Student: A helix alanine ringed by binder side chains marks this site on the iron-binding protein IscA.

The target is: MAISLTEAAAERVRTYLDARGKGVGLRVGVRKTGCNGFAYVVNYADEIEDGDVVFEQRGVKVVVDRTSLELIDGTEVDFVKEGLNEAFRFRNPNVTGECGCGESFSV

The starting nanobody is: QVQLVESGGGLVQAGGSLRLSCAASGFTSSIDSMAWFRRAPGKEREFVAAIRWSDGSPFYTDSVKGRFTISRDHAKNTVSLQMNSLRPEDTAVYYCAAIAYDSRTYQPQMYWGQGTRVTVSA

Predicted complex (target, then binder):
């Protein structure tokens, strides 16, 4: 099992899918940053395309492009409320914090 | 600062109509979708209707199909919900919600308004 969701994350995904009225799941990927690091990118998945890998966690589909999966394998997706802010947060045992990738996920 | 401001709630008799409006401001990135949720007394918040911002595609929960119409004014970042043939079961606080991409966190963020009360009397 390569990508996991906490119950809080799964609940938030279900709310997001409702707010669109459709969608097959959560798409998780990465983009490169200017410091040789990566930032997580989260969006809806309306379709499953060639090159996608699908994980089902807590009744929610998580869709990851195969190339992105090589970088984020082992990630746990959580959802947290910190005061007035709400956001998906990511824990990956393969990330050491050497490039500040974690900074991309706090607002 | 992001704000969602609802208006149009009130008291109406069953069979009547109301139009809710929600104006969005303070977004620095494009809105992905806007939606209406509602919370009836003693119940969990539930989805009512949504509209995809890019193409105006509407989506509805089954209990409001044919009675409610969601629409958008793309230029003004305003979503509306026309509620016809209202029933006492539609009584709730209606919340506007918006999803927009947060360029600092690279994920969709969900924003909520304060809510507007709709009461449908028998």
């Amino acid at each position: 099992m390569a990508i996991s969701l906490t119950e809080a994350a799964a609940e938030r995904v279900r709310t997001y899918l409702d707010a669109r009225g459709k969608g097959v799941g959560l798409r998780v990927g990465v983009r490169k940053t200017g410091c040789n690091g990566f930032a997580y990118v989260v969006n809806y998945a309306d379709e499953i395309e060639d090159g996608d890998v699908v994980f089902e966690q807590r009744g929610v589909k998580v869709v990851v492009d195969r190339t992105s999966l090589e970088l984020i394998d082992g990630t746990e997706v959580d959802f947290v409320k910190e005061g007035l802010n709400e956001a998906f947060r990511f824990r990956n045992p393969n990330v050491t914090g050497e490039c500040g990738c974690g900074e991309s996920f706090s607002v | 600062q992001v704000q969602l401001v609802e208006s149009g709630g009130g008291l109406v008799q069953a069979g009547g109509s109301l139009r809710l409006s929600c104006a969005a401001s303070g977004f620095t990135s494009s809105i992905d979708s806007m939606a209406w949720f509602r919370r009836a007394p003693g119940k969990e918040r539930e989805f009512v209707a949504a509209i995809r911002w890019s193409d105006g595609s509407p989506f509805y929960t089954d209990s409001v199909k044919g009675r409610f119409t969601i629409s958008r004014d793309h230029a003004k970042n305003t979503v509306s919900l026309q509620m016809n043939s209202l029933r006492p079961e539609d009584t709730a606080v209606y919340y506007c919600a918006a999803i927009a991409y947060d360029s600092r966190t690279y994920q969709p963020q969900m924003y909520w308004g304060q809510g507007t009360r709709v009461t449908v009397s028998a």

How do they meet?

Tutor: Every structure and binding effect here is computed rather than measured. With each chain numbered sequentially, that alanine is target Ala19, surrounded by binder Ala35, Phe37, Ala50 and Ile99. The binder's CDR3 loop covers target Tyr16 and pairs with the strand carrying Val42. This nanobody is our reference until a candidate betters it.

Student: Are the binder substitutions Tyr101→Leu and Met110→Glu expected to enhance or reduce affinity?

Tutor: They are expected to reduce it greatly. In CDR3, Tyr101 hydrogen-bonds to the backbone of target Val42, while Met110 rests on target Thr15 and Tyr16. The candidate has no reliable pose. Burying a charge may hurt, but the two effects are entangled.

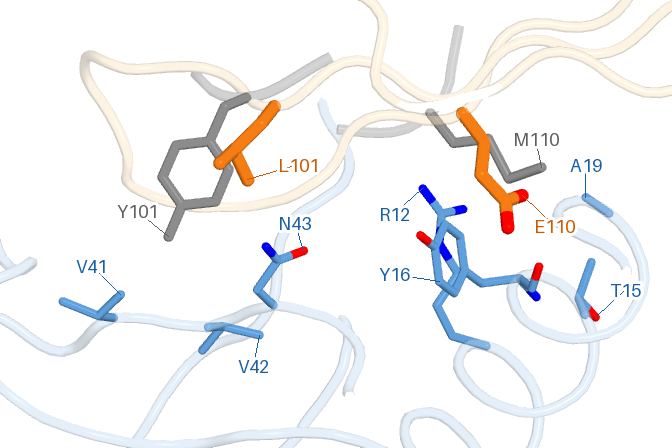
Tyr101→Leu and Met110→Glu, old side chains gray and new orange, with target Thr15, Tyr16, Val42 and Asn43 in blue. Only one of the repeated predictions is pictured each time, with dashes for its possible hydrogen bonds; the description keeps to bonds found in a majority of the models.

Student: Does the candidate with Ala50→Val and Asp102→Trp retain less affinity than the reference?

Tutor: Yes, far less is predicted. Ala50 in CDR2 sits against target Ala19, whereas Asp102 in CDR3 makes no lasting contact. No trustworthy pose emerges; valine may crowd the helix, though tryptophan could also disturb its loop.

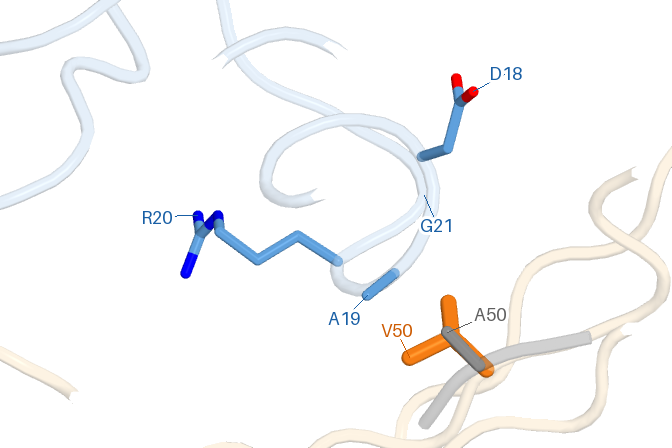
Ala50→Val beside target Asp18, Ala19 and Arg20.

Student: Tell me whether Asp32→Glu with Ala35→Asp loses or gains affinity.

Tutor: It loses heavily in the prediction. In CDR1, Asp32 forms a salt bridge with target Arg20, and Ala35 touches target Ala19. The new contacts are uncertain, but a carboxylate probably suits that methyl group poorly, and the longer glutamate may misalign the bridge.

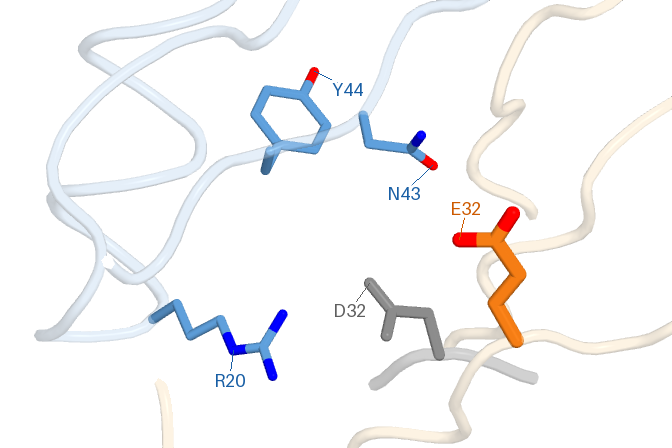
Asp32→Glu near target Arg20, Asn43 and Tyr44.

Student: Which direction does binding move with Tyr106→Val?

Tutor: Predicted binding moves downward. This CDR3 tyrosine hydrogen-bonds to target Arg31, lies across Arg31, Ala39 and Val41, and pairs its backbone with Val42. The candidate cannot be placed reliably; valine has no hydroxyl and is presumably too short to cover that surface.

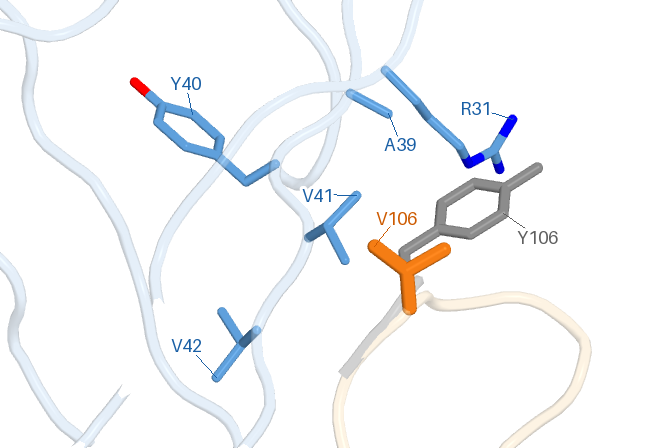
Tyr106→Val with target Arg31, Ala39, Val41 and Val42.

Student: Should Ser33→Arg with Phe59→Ser enhance or reduce affinity?

Tutor: A reduction is expected. Ser33 in CDR1 grazes target Ala19 and Arg20, and Phe59 in CDR2 covers target Gly21. Without a dependable pose, repulsion from Arg20 and loss of the ring's cover both remain possibilities.

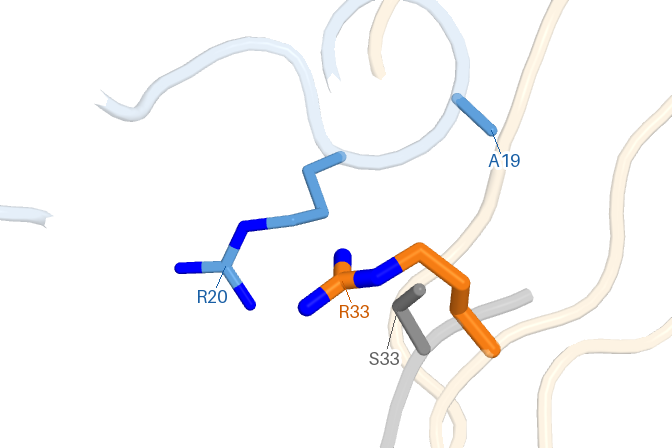
Ser33→Arg near target Ala19 and Arg20.

Student: Does Tyr101→Leu alone retain less affinity than the reference?

Tutor: Yes, it is predicted to retain less. The tyrosine bonds to target Val42 and leans on Asn43, while leucine's side chain cannot hydrogen-bond and yields no clear pose. The drop is milder than when Met110→Glu accompanies it, suggesting that glutamate does its own harm.

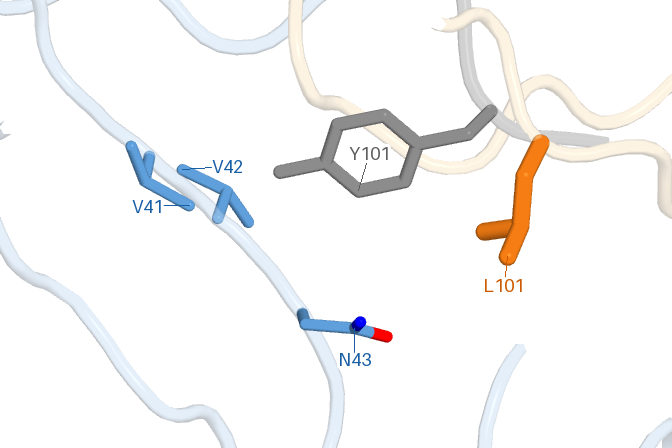
Tyr101→Leu beside target Val41, Val42 and Asn43.

Student: Does Ala50→Ile with Arg104→Phe lose or gain affinity?

Tutor: It loses a great deal of modelled affinity. Binder Ala50 meets target Ala19, while Arg104 in CDR3 has no stable partner. The pose is unresolved. As with valine, a branched side chain at 50 may not fit, though neither substitution appears alone.

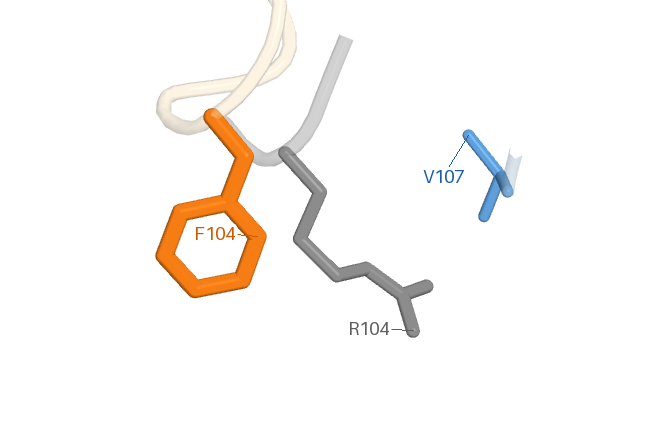
Arg104→Phe, laid onto the earlier design's pose, near target Val107.

Student: Which way does binding go with Tyr101→Asn and Met110→Trp?

Tutor: Sharply downward, by prediction. Binder Tyr101 normally reaches the target's strand and Met110 its helix, but this candidate finds no convincing placement. Asparagine may fall short, or the rigid indole may crowd target Thr15 and Tyr16.

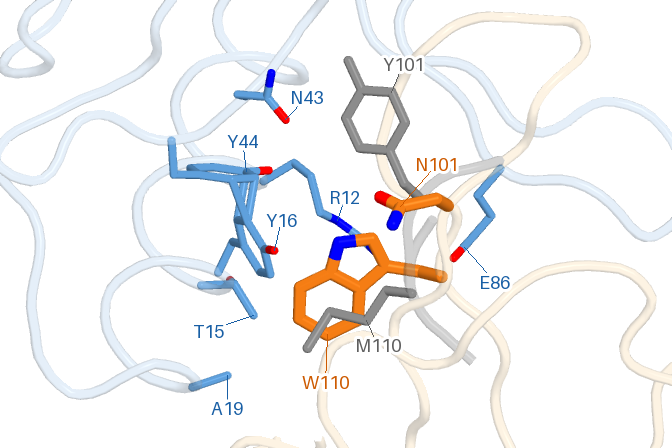
Tyr101→Asn and Met110→Trp with target Thr15, Tyr16 and Asn43.

Student: Is Asp55→Ser expected to be enhancing or reducing?

Tutor: It is expected to be enhancing, and becomes the reference. Neither residue at this CDR2 position steadily contacts the target. Nearby binder Arg52 now rests on target Arg20 and bonds to its backbone, while binder Pro108 leaves target Asn43. Removing the negative charge may free Arg52.

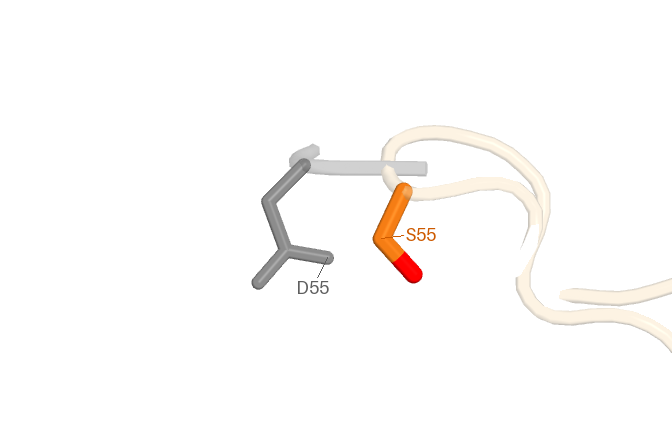
Asp55→Ser, with no target residue close enough to draw.

Student: Do Thr105→Met and Pro108→Met leave less affinity than that reference has?

Tutor: Yes, much less, as computed. Within CDR3, Thr105 only brushes target Tyr40, but Pro108 nestles among target Tyr16, Val42 and Tyr44, its backbone bonding to Tyr16. No firm pose results. Losing the compact, loop-stiffening proline is a plausible cause.

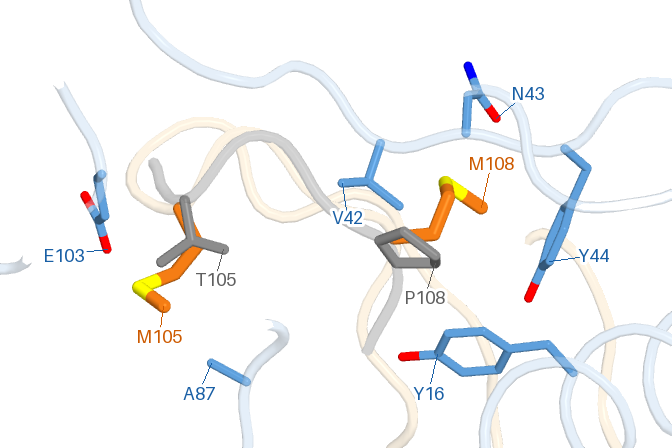
Thr105→Met and Pro108→Met with target Tyr16, Val42 and Tyr44.

Student: Tell me whether Tyr101→Gln with Thr105→Met loses or gains.

Tutor: It gains predicted affinity, and both substitutions carry forward. Neither new residue holds a steady contact, so Tyr101's links to target Val42 and Asn43 vanish, as does binder Asp32's salt bridge. Binder Met110 picks up target Arg12, but the contacts do not explain the gain. Since Met105 is tolerated here, Pro108→Met looks responsible for the previous drop.

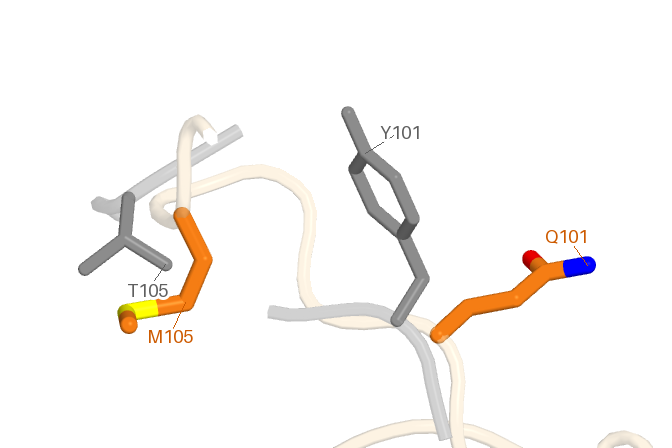
Tyr101→Gln and Thr105→Met, the old binder laid onto the new pose, with no target residue close enough to draw.

Student: Which direction does binding move with Met105→Thr and Gln109→Gly?

Tutor: It stays about flat in the model, so the reference stands. Thr105 merely skims target Glu86. Gln109, also in CDR3, lightly touches target Arg12, Tyr16 and Glu86, and glycine still grazes the first two, so little seems at stake.

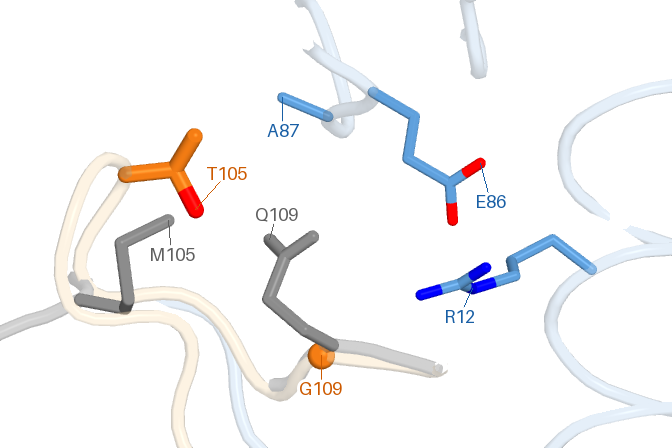
Met105→Thr and Gln109→Gly near target Arg12, Glu86 and Ala87.

Student: Are Arg52→Asp and Gln107→Asn expected to enhance or reduce affinity?

Tutor: A large reduction is expected. In CDR2, Asp52 turns a like-charge encounter with target Lys22 into a salt bridge, but forfeits the bond to Arg20's backbone. In CDR3, Gln107 fits against target Val42, Ala87 and Phe88 and bonds to Phe88's backbone; the shorter asparagine hardly reaches Val42. Lost reach apparently outweighs better charge pairing, though neither substitution is isolated.

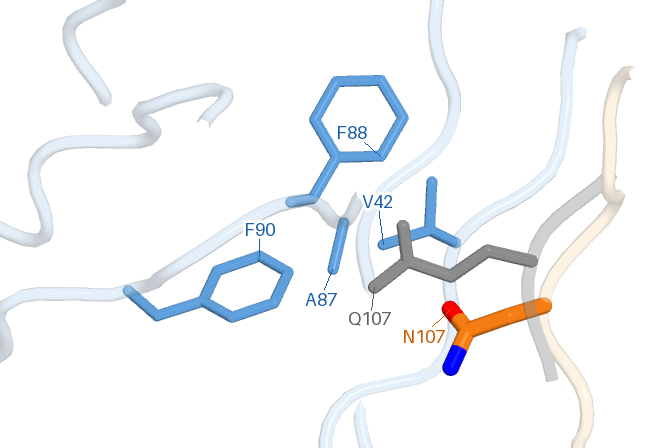
Gln107→Asn with target Val42, Ala87, Phe88 and Phe90.

Student: Does the candidate with Ala50→Gly and Gln101→Tyr retain less affinity?

Tutor: No, it is predicted to hold more, and becomes the reference. Tyr101 regains target Val42 and Asn43. Gly50 gives up target Ala19, which binder Phe59 now touches, and binder Asp32 again bridges to target Arg20. Glycine may let the helix settle better, but the credit cannot be divided.

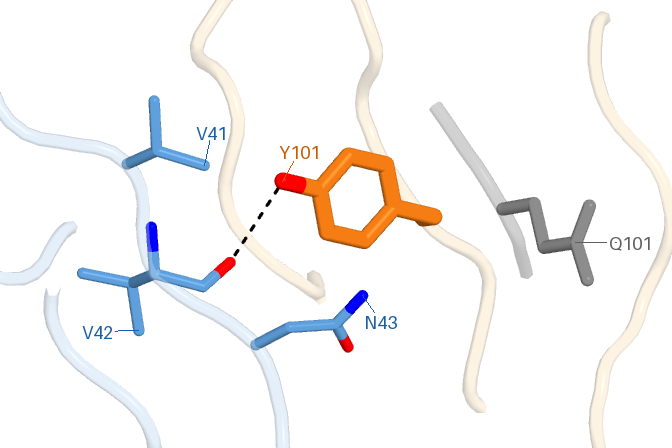
Gln101→Tyr, the old binder laid onto the new pose, beside target Val41, Val42 and Asn43.

Student: Does Gln109→Gly alone lose or gain affinity?

Tutor: Neither, to judge by the prediction, and Gln109 stays. Its hydrogen bond to the backbone of target Glu86 in this reference seems dispensable. Glycine only grazes target Tyr16, while binder Pro108 adds contact with target Asn43.

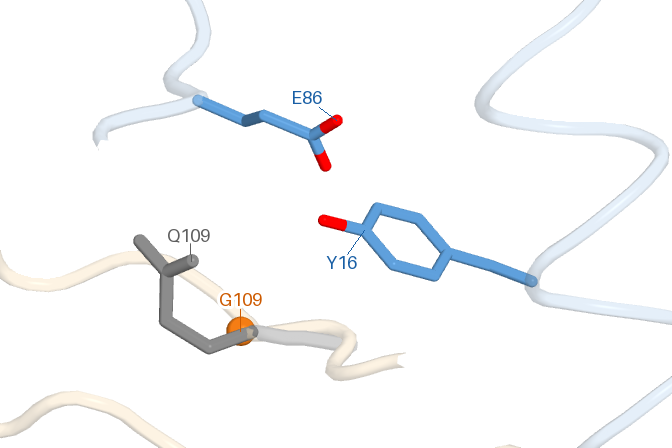
Gln109→Gly near target Tyr16 and Glu86.

Student: Where does binding move with Met105→Thr alone?

Tutor: Essentially nowhere, as modelled, so Met105 remains. Methionine just brushes target Ala87, and threonine has no consistent partner, which suggests a peripheral position.

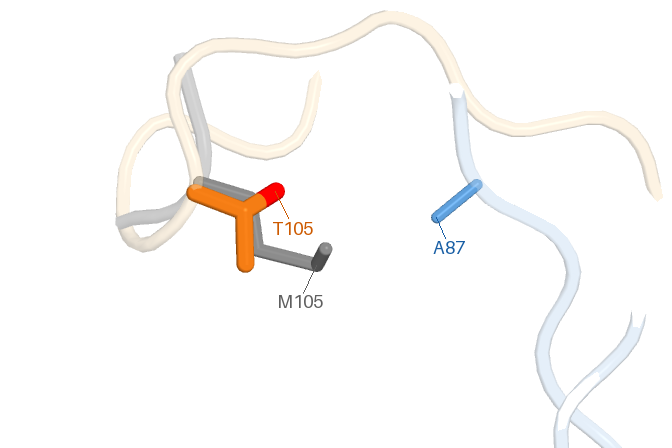
Met105→Thr near target Ala87.

Student: Which design is best overall?

Tutor: The one carrying Ala50→Gly, Asp55→Ser and Thr105→Met. It is predicted to bind far better than the start, with moderate confidence in its interface.

Its sequence is: QVQLVESGGGLVQAGGSLRLSCAASGFTSSIDSMAWFRRAPGKEREFVAGIRWSSGSPFYTDSVKGRFTISRDHAKNTVSLQMNSLRPEDTAVYYCAAIAYDSRMYQPQMYWGQGTRVTVSA

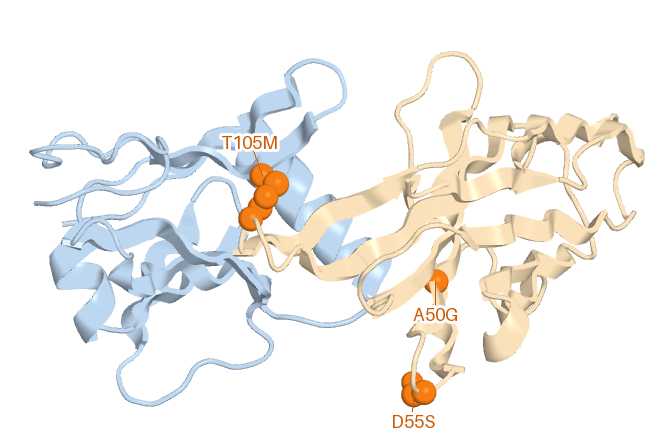
The final complex, target pale blue and binder pale orange, with side chains that differ from the start as orange spheres.

Student: What does this target want from a binder?

Tutor: Against the target's helix, the predictions favor small, uncharged residues at binder positions 35 and 50, aromatic cover from Phe37 and Phe59, and flexible, nonpolar Met110. Binder Asp32 pairs with the charge of target Arg20 and Arg52 reaches its backbone, with serine preferred over aspartate at nearby 55.

Along the target's strands, they favor the binder's aromatic Tyr106, long polar Gln107 and compact Pro108. Tyrosine suits position 101 and leucine does not, although glutamine also appears in an improved candidate. Positions 105 and 109 are more forgiving.

They disfavor bulk or charge around target Ala19, glutamate or tryptophan at binder 110, and shortening the side chains that reach the target's backbone. Most of these lessons come from paired substitutions, so each residue's share remains an inference.